A phenylalanine closes the chain of this target, an ACT domain-containing protein from Alphaproteobacteria. It belongs to a site made of nonpolar side chains, an exposed strand edge and a lysine-bearing loop.

Target sequence: MAGTLFGGKKPRIVEINGVPIEAELNPFMLFVCNQDKPGFIGSLGVTLGNAGVNIASFNLGRTAPGADAIALVSLDQVVGADVLEKVRALPHVTQVMPLRF

Starting minibinder, 94 residues: QSLERELEIALERMLAFKEFLKKTYDDVYIDAYLEDDTAYMALYLGGKIFLKMEFSKEQAKRLYKIVKNSKKKKYKVHYKPLKKLYNEIKKEEQ

Modelled complex:
């Protein structure tokens, strides 16, 4: 058997907390639960950008329009407690969890 | 790079995430199962799936072989779930 017969597709995350999502594993990720209100993505981007944190990728999941949603954000670095608290303080954010892989 | 390396990364990162969650939660474990001809490895929190990763049946069989033949003690957490999944796949292939 050649090692490439099963190949091509990297393992990927397909669900978090009951919400469908699609993401590759990255060493530093941020999991954010929110109420799917306008402006969330922009506010998150500004908050991280003001802290000097680059976003490598951004993946969204939701169960229905207007329902609770999740964001799985790949970062270039670990974020500190002060940045996490600023994200937690954003309007309509219900949970923030740093993910280290 | 190689498929085997990508599978090893998935094993290591699933374990790392389990260890991270266990710092806060008590009921965190890894399991694996077959559903609609697709294989999954899942991290459970409080008896519910928290995170689910998708694999082909062939990738799942290779995951089991990697863990079975590995000398890395950290992979032992994956042995029982992957053995169960492997047996489910082989049963369907009969």
């Amino acid at each position: 058997m050649a090692g490439t017969l099963f190949g091509g597709k990297k393992p990927r995350i397909v669900e978090i907390n009951g919400v469908p999502i699609e993401a590759e594993l990255n060493p530093f990720m941020l999991f954010v639960c929110n109420q799917d209100k306008p402006g969330f993505i922009g506010s998150l981007g500004v908050t991280l950008g003001n802290a000097g944190v680059n976003i490598a990728s951004f993946n969204l999941g939701r169960t229905a329009p207007g329902a609770d949603a999740i964001a799985l954000v790949s970062l270039d670095q670990v974020v500190g407690a002060d940045v996490l608290e600023k994200v937690r303080a954003l309007p309509h954010v219900t949970q923030v969890m740093p993910l280290r892989f | 790079q190689s498929l085997e390396r990508e599978l090893e990364i998935a094993l290591e990162r699933m374990l790392a995430f389990k260890e991270f969650l266990k710092k806060t939660y008590d009921d965190v474990y890894i399991d694996a199962y077959l559903e609609d001809d697709t294989a999954y490895m899942a991290l459970y929190l409080g008896g519910k799936i928290f995170l689910k990763m998708e694999f082909s049946k062939e990738q799942a069989k290779r995951l089991y072989k990697i863990v079975k033949n590995s000398k890395k003690k950290k992979y032992k957490v994956h042995y029982k779930p992957l053995k169960k999944l492997y047996n489910e796949i082989k049963k369907e292939e009969q």

The binder pairs its third strand with the target's Arg12 to Asn17 and lays its first helix against the target's Leu25, Met97, Leu99 and that terminal Phe101. All structures and effects on binding described here come from computation, and none has been measured. Each design is built from the incumbent, the best design so far, and compared with it.

The first design combines L21I, L51Y and Q59Y, and predicted binding is much weaker. In the incumbent, binder Leu21 grazes the target's Met97, Leu51 rests on its Ile13 and Ile16, and Gln59 hydrogen-bonds to its Lys9 backbone. The variant has no reliable pose. Tyrosine may be too bulky beside the isoleucines, but any of the edits could be responsible.

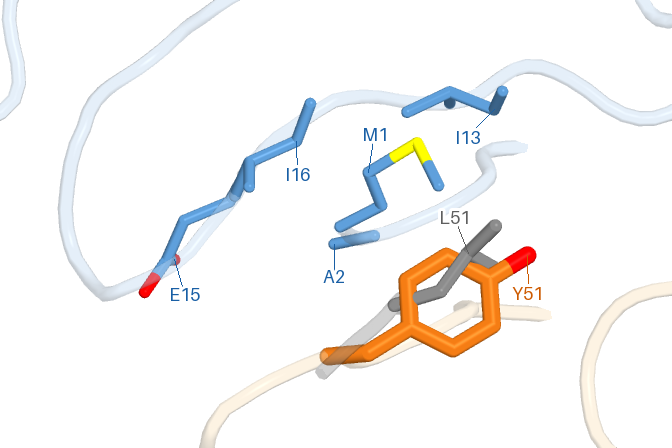
L51Y near target Ile13, Glu15 and Ile16, with the old side chain gray, the new one orange and target residues blue. These views use one predicted model apiece and draw its polar contacts as dashes; the text counts only contacts that most of the models share.

With L51N alone, the design is predicted to bind far worse. It cannot be placed with confidence on the target. Asparagine is close to leucine in size but polar, so the likely cost is setting an amide against the target's Ile13 and Ile16, which offer it no side-chain hydrogen bonds.

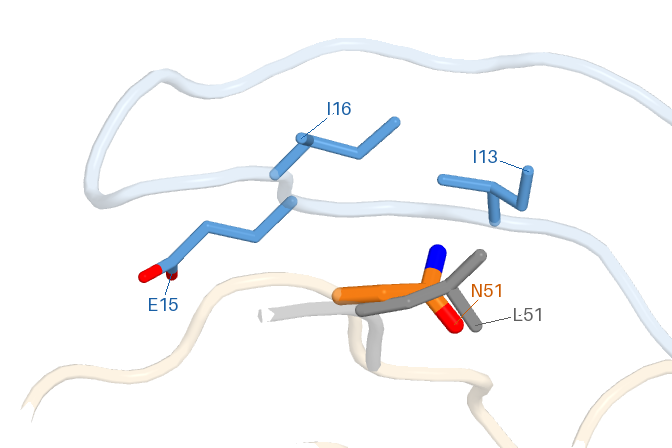
L51N beside target Ile13, Glu15 and Ile16.

Together, F50R and Q59E are expected to reduce affinity. Binder Phe50 lies against the target's Ile16, Asn17 and Met97 and pairs with the Asn17 backbone. The edits put charges both in this largely nonpolar spot and at the binder's link to target Lys9. Either could hurt, and the variant's pose is too uncertain to tell.

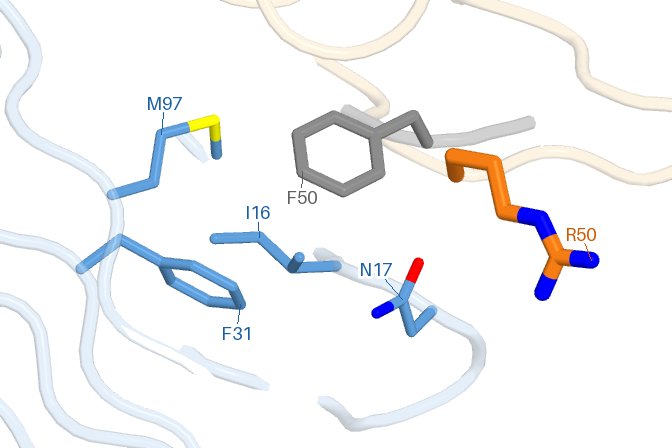
F50R among target Ile16, Asn17, Phe31 and Met97.

Pairing L3F with F50L gives weaker predicted binding. Binder Leu3, early in the first helix, touches the target's Phe6 in the incumbent, and no dependable pose emerges after the edits. Leucine keeps position 50 nonpolar but offers less surface than a ring, which may matter, although L3F could equally contribute.

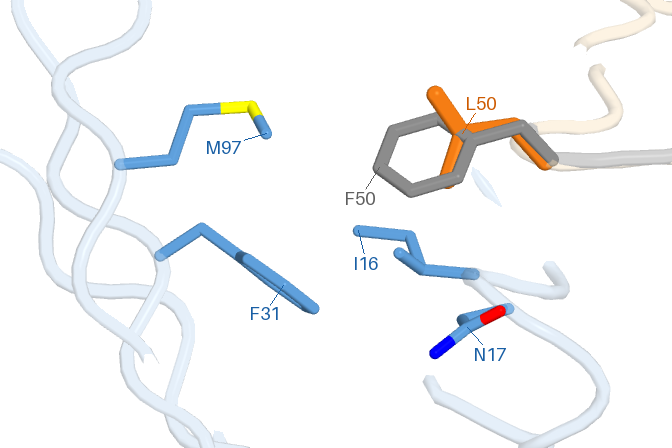
F50L laid onto the earlier pose, with target Ile16, Asn17, Phe31 and Met97.

F50W comes next, and predicted binding is improved. Binder Trp50 keeps the contacts with the target's Ile16, Asn17 and Met97, including the backbone hydrogen bond, and also reaches Phe31 and Leu99. The larger ring system appears to cover nonpolar surface that phenylalanine leaves open, consistent with the arginine and leucine results. This design becomes the incumbent.

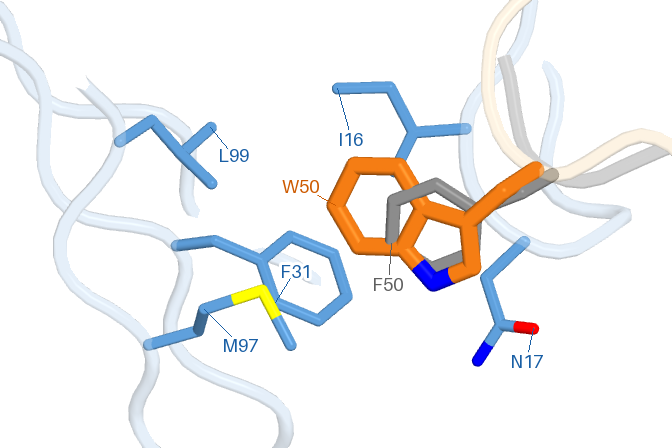
F50W with target Ile16, Asn17, Phe31, Met97 and Leu99.

A design carrying E6W and F20E, both in the first helix, is predicted to bind worse. Binder Glu6 touches only the target's Lys10, whereas Trp6 adds Pro11, Leu25, Asn26 and Pro27. Binder Phe20 covers the target's Pro98, Leu99 and Arg100, while Glu20 meets just Met97. The pose shifts, pulling binder Arg13 off target Leu25 and Pro27. Trading an aromatic ring for a charge plausibly outweighs whatever the tryptophan gains.

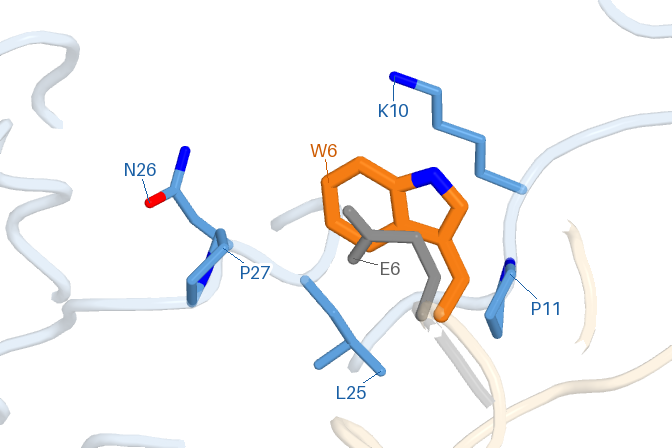
E6W with target Lys10, Pro11, Leu25, Asn26 and Pro27, the old binder laid onto the new pose.

After E6R, M53S and Q59M, predicted binding is sharply reduced. Binder Met53, on the pairing strand, sits against the target's Pro11, Arg12, Ile13 and Leu25, and serine is probably too short and polar to replace it. Arginine also brings positive charge near target Lys10, and Met59 cannot make glutamine's hydrogen bond to target Lys9. Without a trustworthy pose, these explanations remain untested.

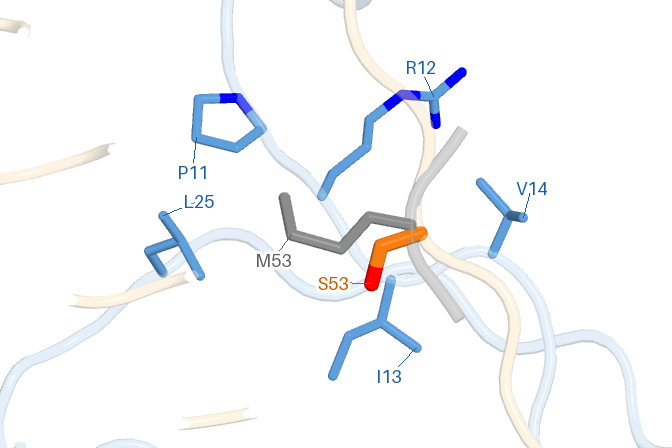
M53S beside target Pro11, Arg12, Ile13, Val14 and Leu25.

E58V leaves predicted binding essentially unchanged. Glutamate and valine at this position in the binder's second helix both touch the target's Phe6, so the contact seems indifferent to charge. The edit is not carried forward.

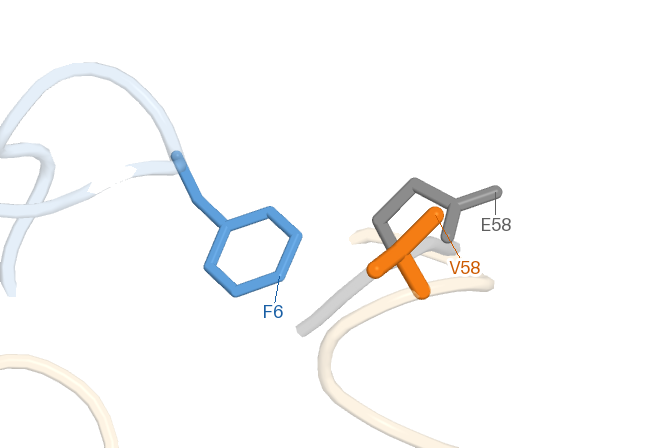
E58V next to target Phe6.

The combination of E4W and M53W is expected to reduce affinity greatly. Binder Glu4 has no lasting contact with the target, which makes position 53 the likelier cause, though the variant's placement is unresolved. A rigid indole may not fit where flexible methionine lies between the target's Pro11, Ile13 and Leu25.

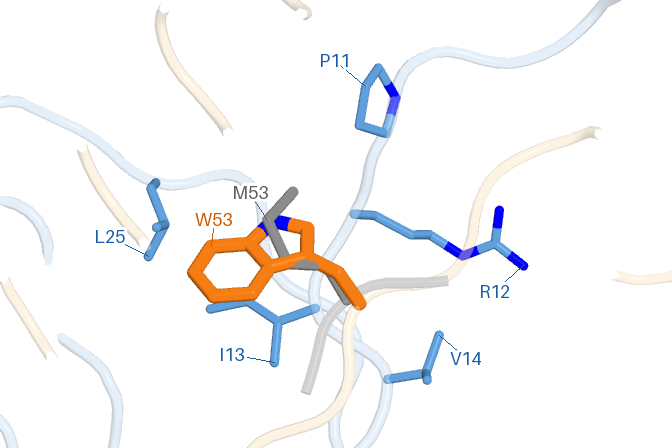
M53W beside target Pro11, Arg12, Ile13, Val14 and Leu25.

With F17L, predicted binding stays about level. In the first helix, binder Phe17 touches the target's Leu99 and Phe101, and Leu17 keeps only Phe101. Binder Leu51 also loses touch with target Phe101. These losses cost little, suggesting that a smaller nonpolar side chain suffices here. The incumbent retains Phe17.

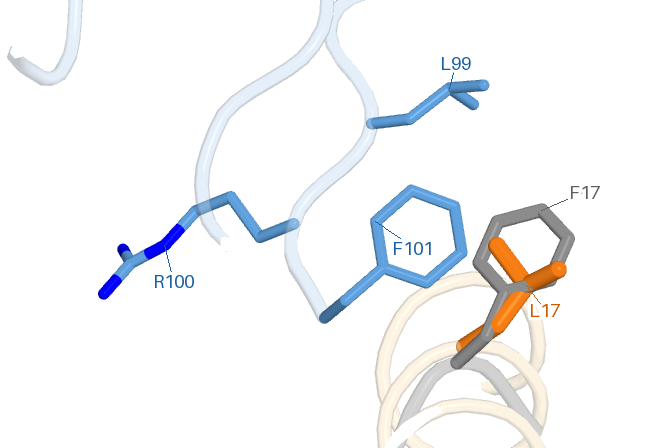
F17L with target Leu99, Arg100 and Phe101.

Y40F and E54A together make no appreciable difference to predicted binding. On the binder's second strand, Phe40 settles against the target's Val14, which tyrosine only brushes. Binder Ala54 preserves both the contact with Val14 and the backbone hydrogen bond to target Arg12. Strand pairing uses main-chain atoms, which probably explains why the glutamate can go. Neither edit is kept.

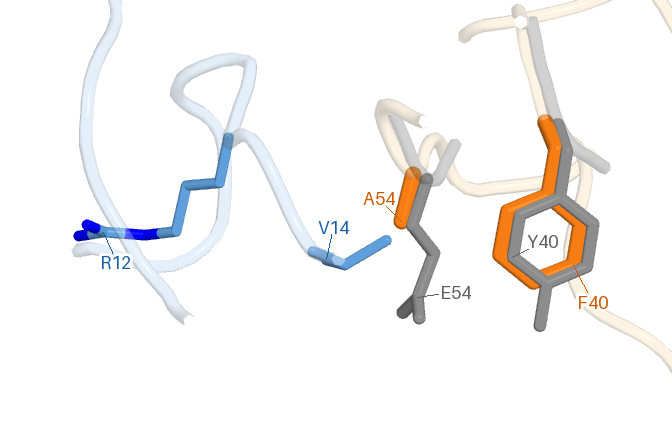
E54A and Y40F with target Arg12 and Val14.

F20V by itself makes predicted binding far weaker. Binder Phe20 spans the target's Pro98, Leu99 and Arg100, and with valine no convincing pose is found. Valine is nonpolar but short, and its branched side chain is less favorable in a helix. Together with the glutamate design, this suggests that the position needs a large nonpolar group.

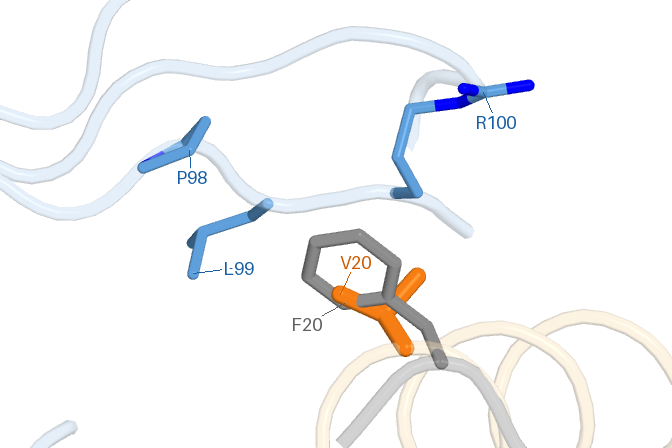
F20V laid onto the earlier pose, with target Pro98, Leu99 and Arg100.

A16D with R62Q is expected to enhance affinity greatly. Binder Ala16 touches the target's Phe101, whereas Asp16 meets Leu99, and Gln62 gives up arginine's contact with target Phe6. The pose shifts: binder Glu8 reaches target Phe101 and binder Ile9 reaches Leu25 and Pro27, while binder Ala10 leaves Pro11 and binder Arg13 leaves Pro27 and Phe101. Both edits make the binder more negative, which may suit a site bearing lysines and arginines, but the contacts do not clearly explain so large a gain. The new incumbent carries both edits.

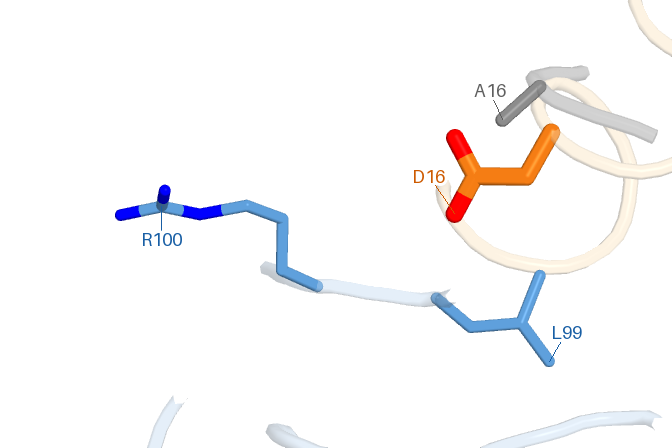
A16D with target Leu99 and Arg100, the old binder laid onto the new pose.

When D16N is combined with M53F, predicted binding is much reduced. Binder residue 16 moves from the target's Leu99 back to Phe101. Binder Phe53 keeps methionine's contacts with target Ile13 and Leu25 and adds Arg12, yet the pose shifts and the new contacts of binder Glu8 and Ile9 disappear. The lost charge or the stiffer ring could be undoing the incumbent's arrangement.

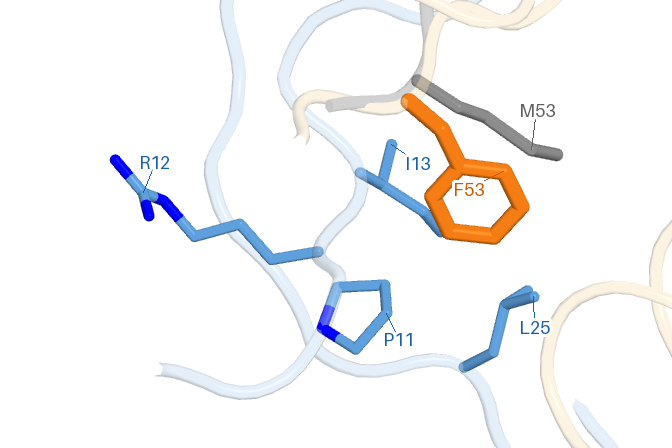
M53F with target Pro11, Arg12, Ile13 and Leu25.

The design with R13M, Y33F and S56T is predicted to bind far better. Binder Arg13 touches the target's Leu25, Leu99 and Arg100 and hydrogen-bonds to the backbone of Asn26, Pro27 and Arg100. Met13 gives up those bonds and nestles among target Ile13, Leu25, Leu99 and Phe101, a nonpolar setting that plausibly suits it better. Binder Thr56, in a loop, picks up target Lys9, while position 33 stays off the interface.

Elsewhere, binder Leu3 gains target Pro11, and binder Arg5 hydrogen-bonds to the backbone of target Phe101. Binder Asp16 switches from Leu99 to Phe101, and binder Glu8 and Ile9 release Phe101 and Leu25, respectively. Methionine is the most evident contributor, but it is not tested alone. All three edits enter the incumbent.

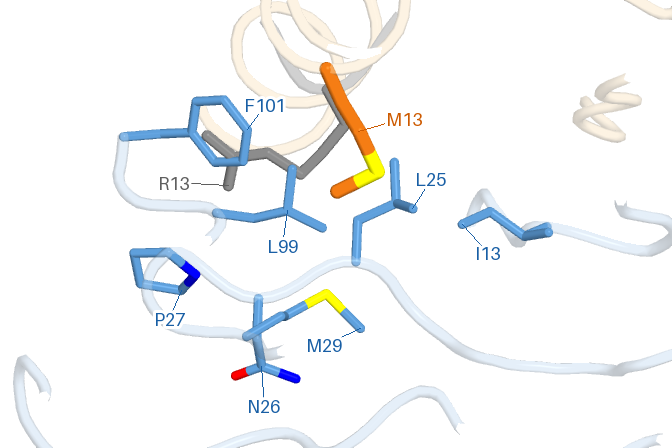
R13M among target Ile13, Leu25, Asn26, Pro27, Met29, Leu99 and Phe101.

Applying M13I, F20M and F33Y yields weaker predicted binding. Binder Ile13 holds the target's Leu25 and Leu99 but misses its Ile13 and Phe101. Binder Met20 touches target Phe31 and Met97, where Phe20 now touches Gln95 and Met97, and binder Tyr33 remains clear of the target. The recent contacts of binder Leu3, Arg5 and Asp16 are lost. Isoleucine's shorter reach is a plausible cause, as is the missing ring at position 20.

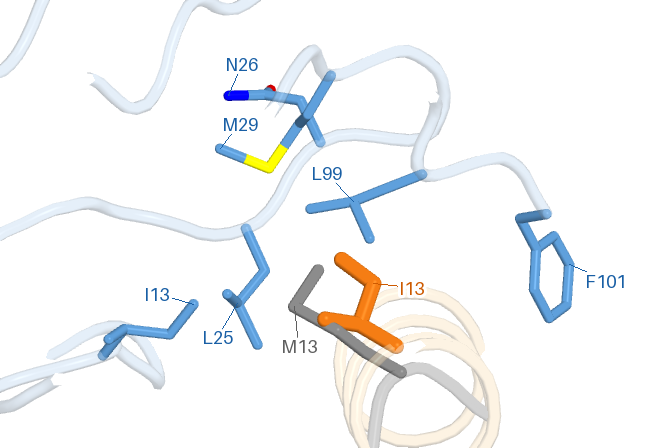
M13I with target Ile13, Leu25, Asn26, Met29, Leu99 and Phe101.

M13I paired with I49T is predicted to bind worse. Binder Thr49 forms a hydrogen bond to the target's Glu15, which Ile49 hardly reaches, but binder Ile13 retains only target Leu25. Again binder Leu3 leaves target Pro11, and binder Arg5 and Asp16 leave target Phe101. Similar losses with different companion edits point to M13I, suggesting that this position needs length and flexibility as well as nonpolar character.

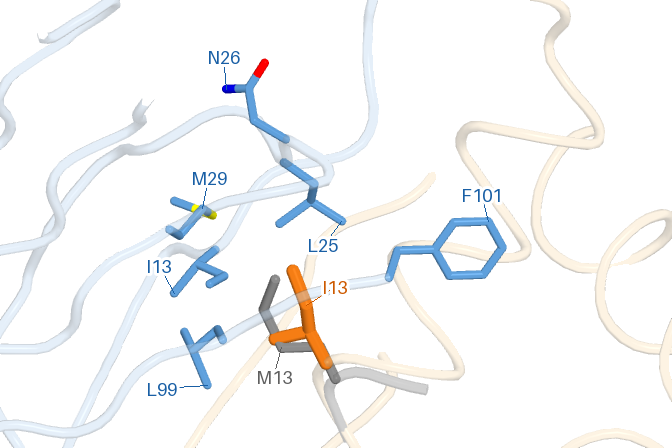
M13I in this design, with target Ile13, Leu25, Asn26, Met29, Leu99 and Phe101.

The best design overall carries R13M, A16D, Y33F, F50W, S56T and R62Q. Its modelled interface is confident, and its predicted binding is far stronger than that of the start.

Final sequence: QSLERELEIALEMMLDFKEFLKKTYDDVYIDAFLEDDTAYMALYLGGKIWLKMEFTKEQAKQLYKIVKNSKKKKYKVHYKPLKKLYNEIKKEEQ

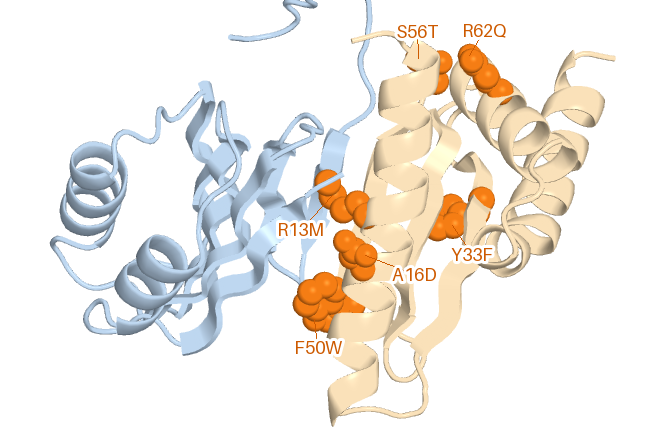
The whole final complex, with the target pale blue, the binder pale orange and side chains that differ from the start as orange spheres.

For this target, the predictions favor a binder strand paired with the target's Arg12 to Asn17 and backed by well-fitted nonpolar side chains. That means tryptophan at binder position 50 against target Ile16 and Phe31, leucine at 51 against Ile13 and Ile16, and methionine at 53 against Ile13 and Leu25. On the first helix, they favor a flexible methionine at 13 reaching toward target Leu99 and Phe101, and phenylalanine at 20 near Met97. Aspartate at 16 with glutamine at 62 is favored as a pair. Gln59 is worth keeping for its hydrogen bond to target Lys9, though it is never changed alone.

Binder positions 17, 40, 54 and 58 tolerate the replacements tried, although Glu54 forms salt bridges with target Lys9 and Arg12 in the final model. The predictions argue most directly against a polar residue at 51 and a short one at 20. On evidence from combined edits, they also discourage isoleucine at 13, arginine or leucine at 50, and serine or an aromatic ring at 53.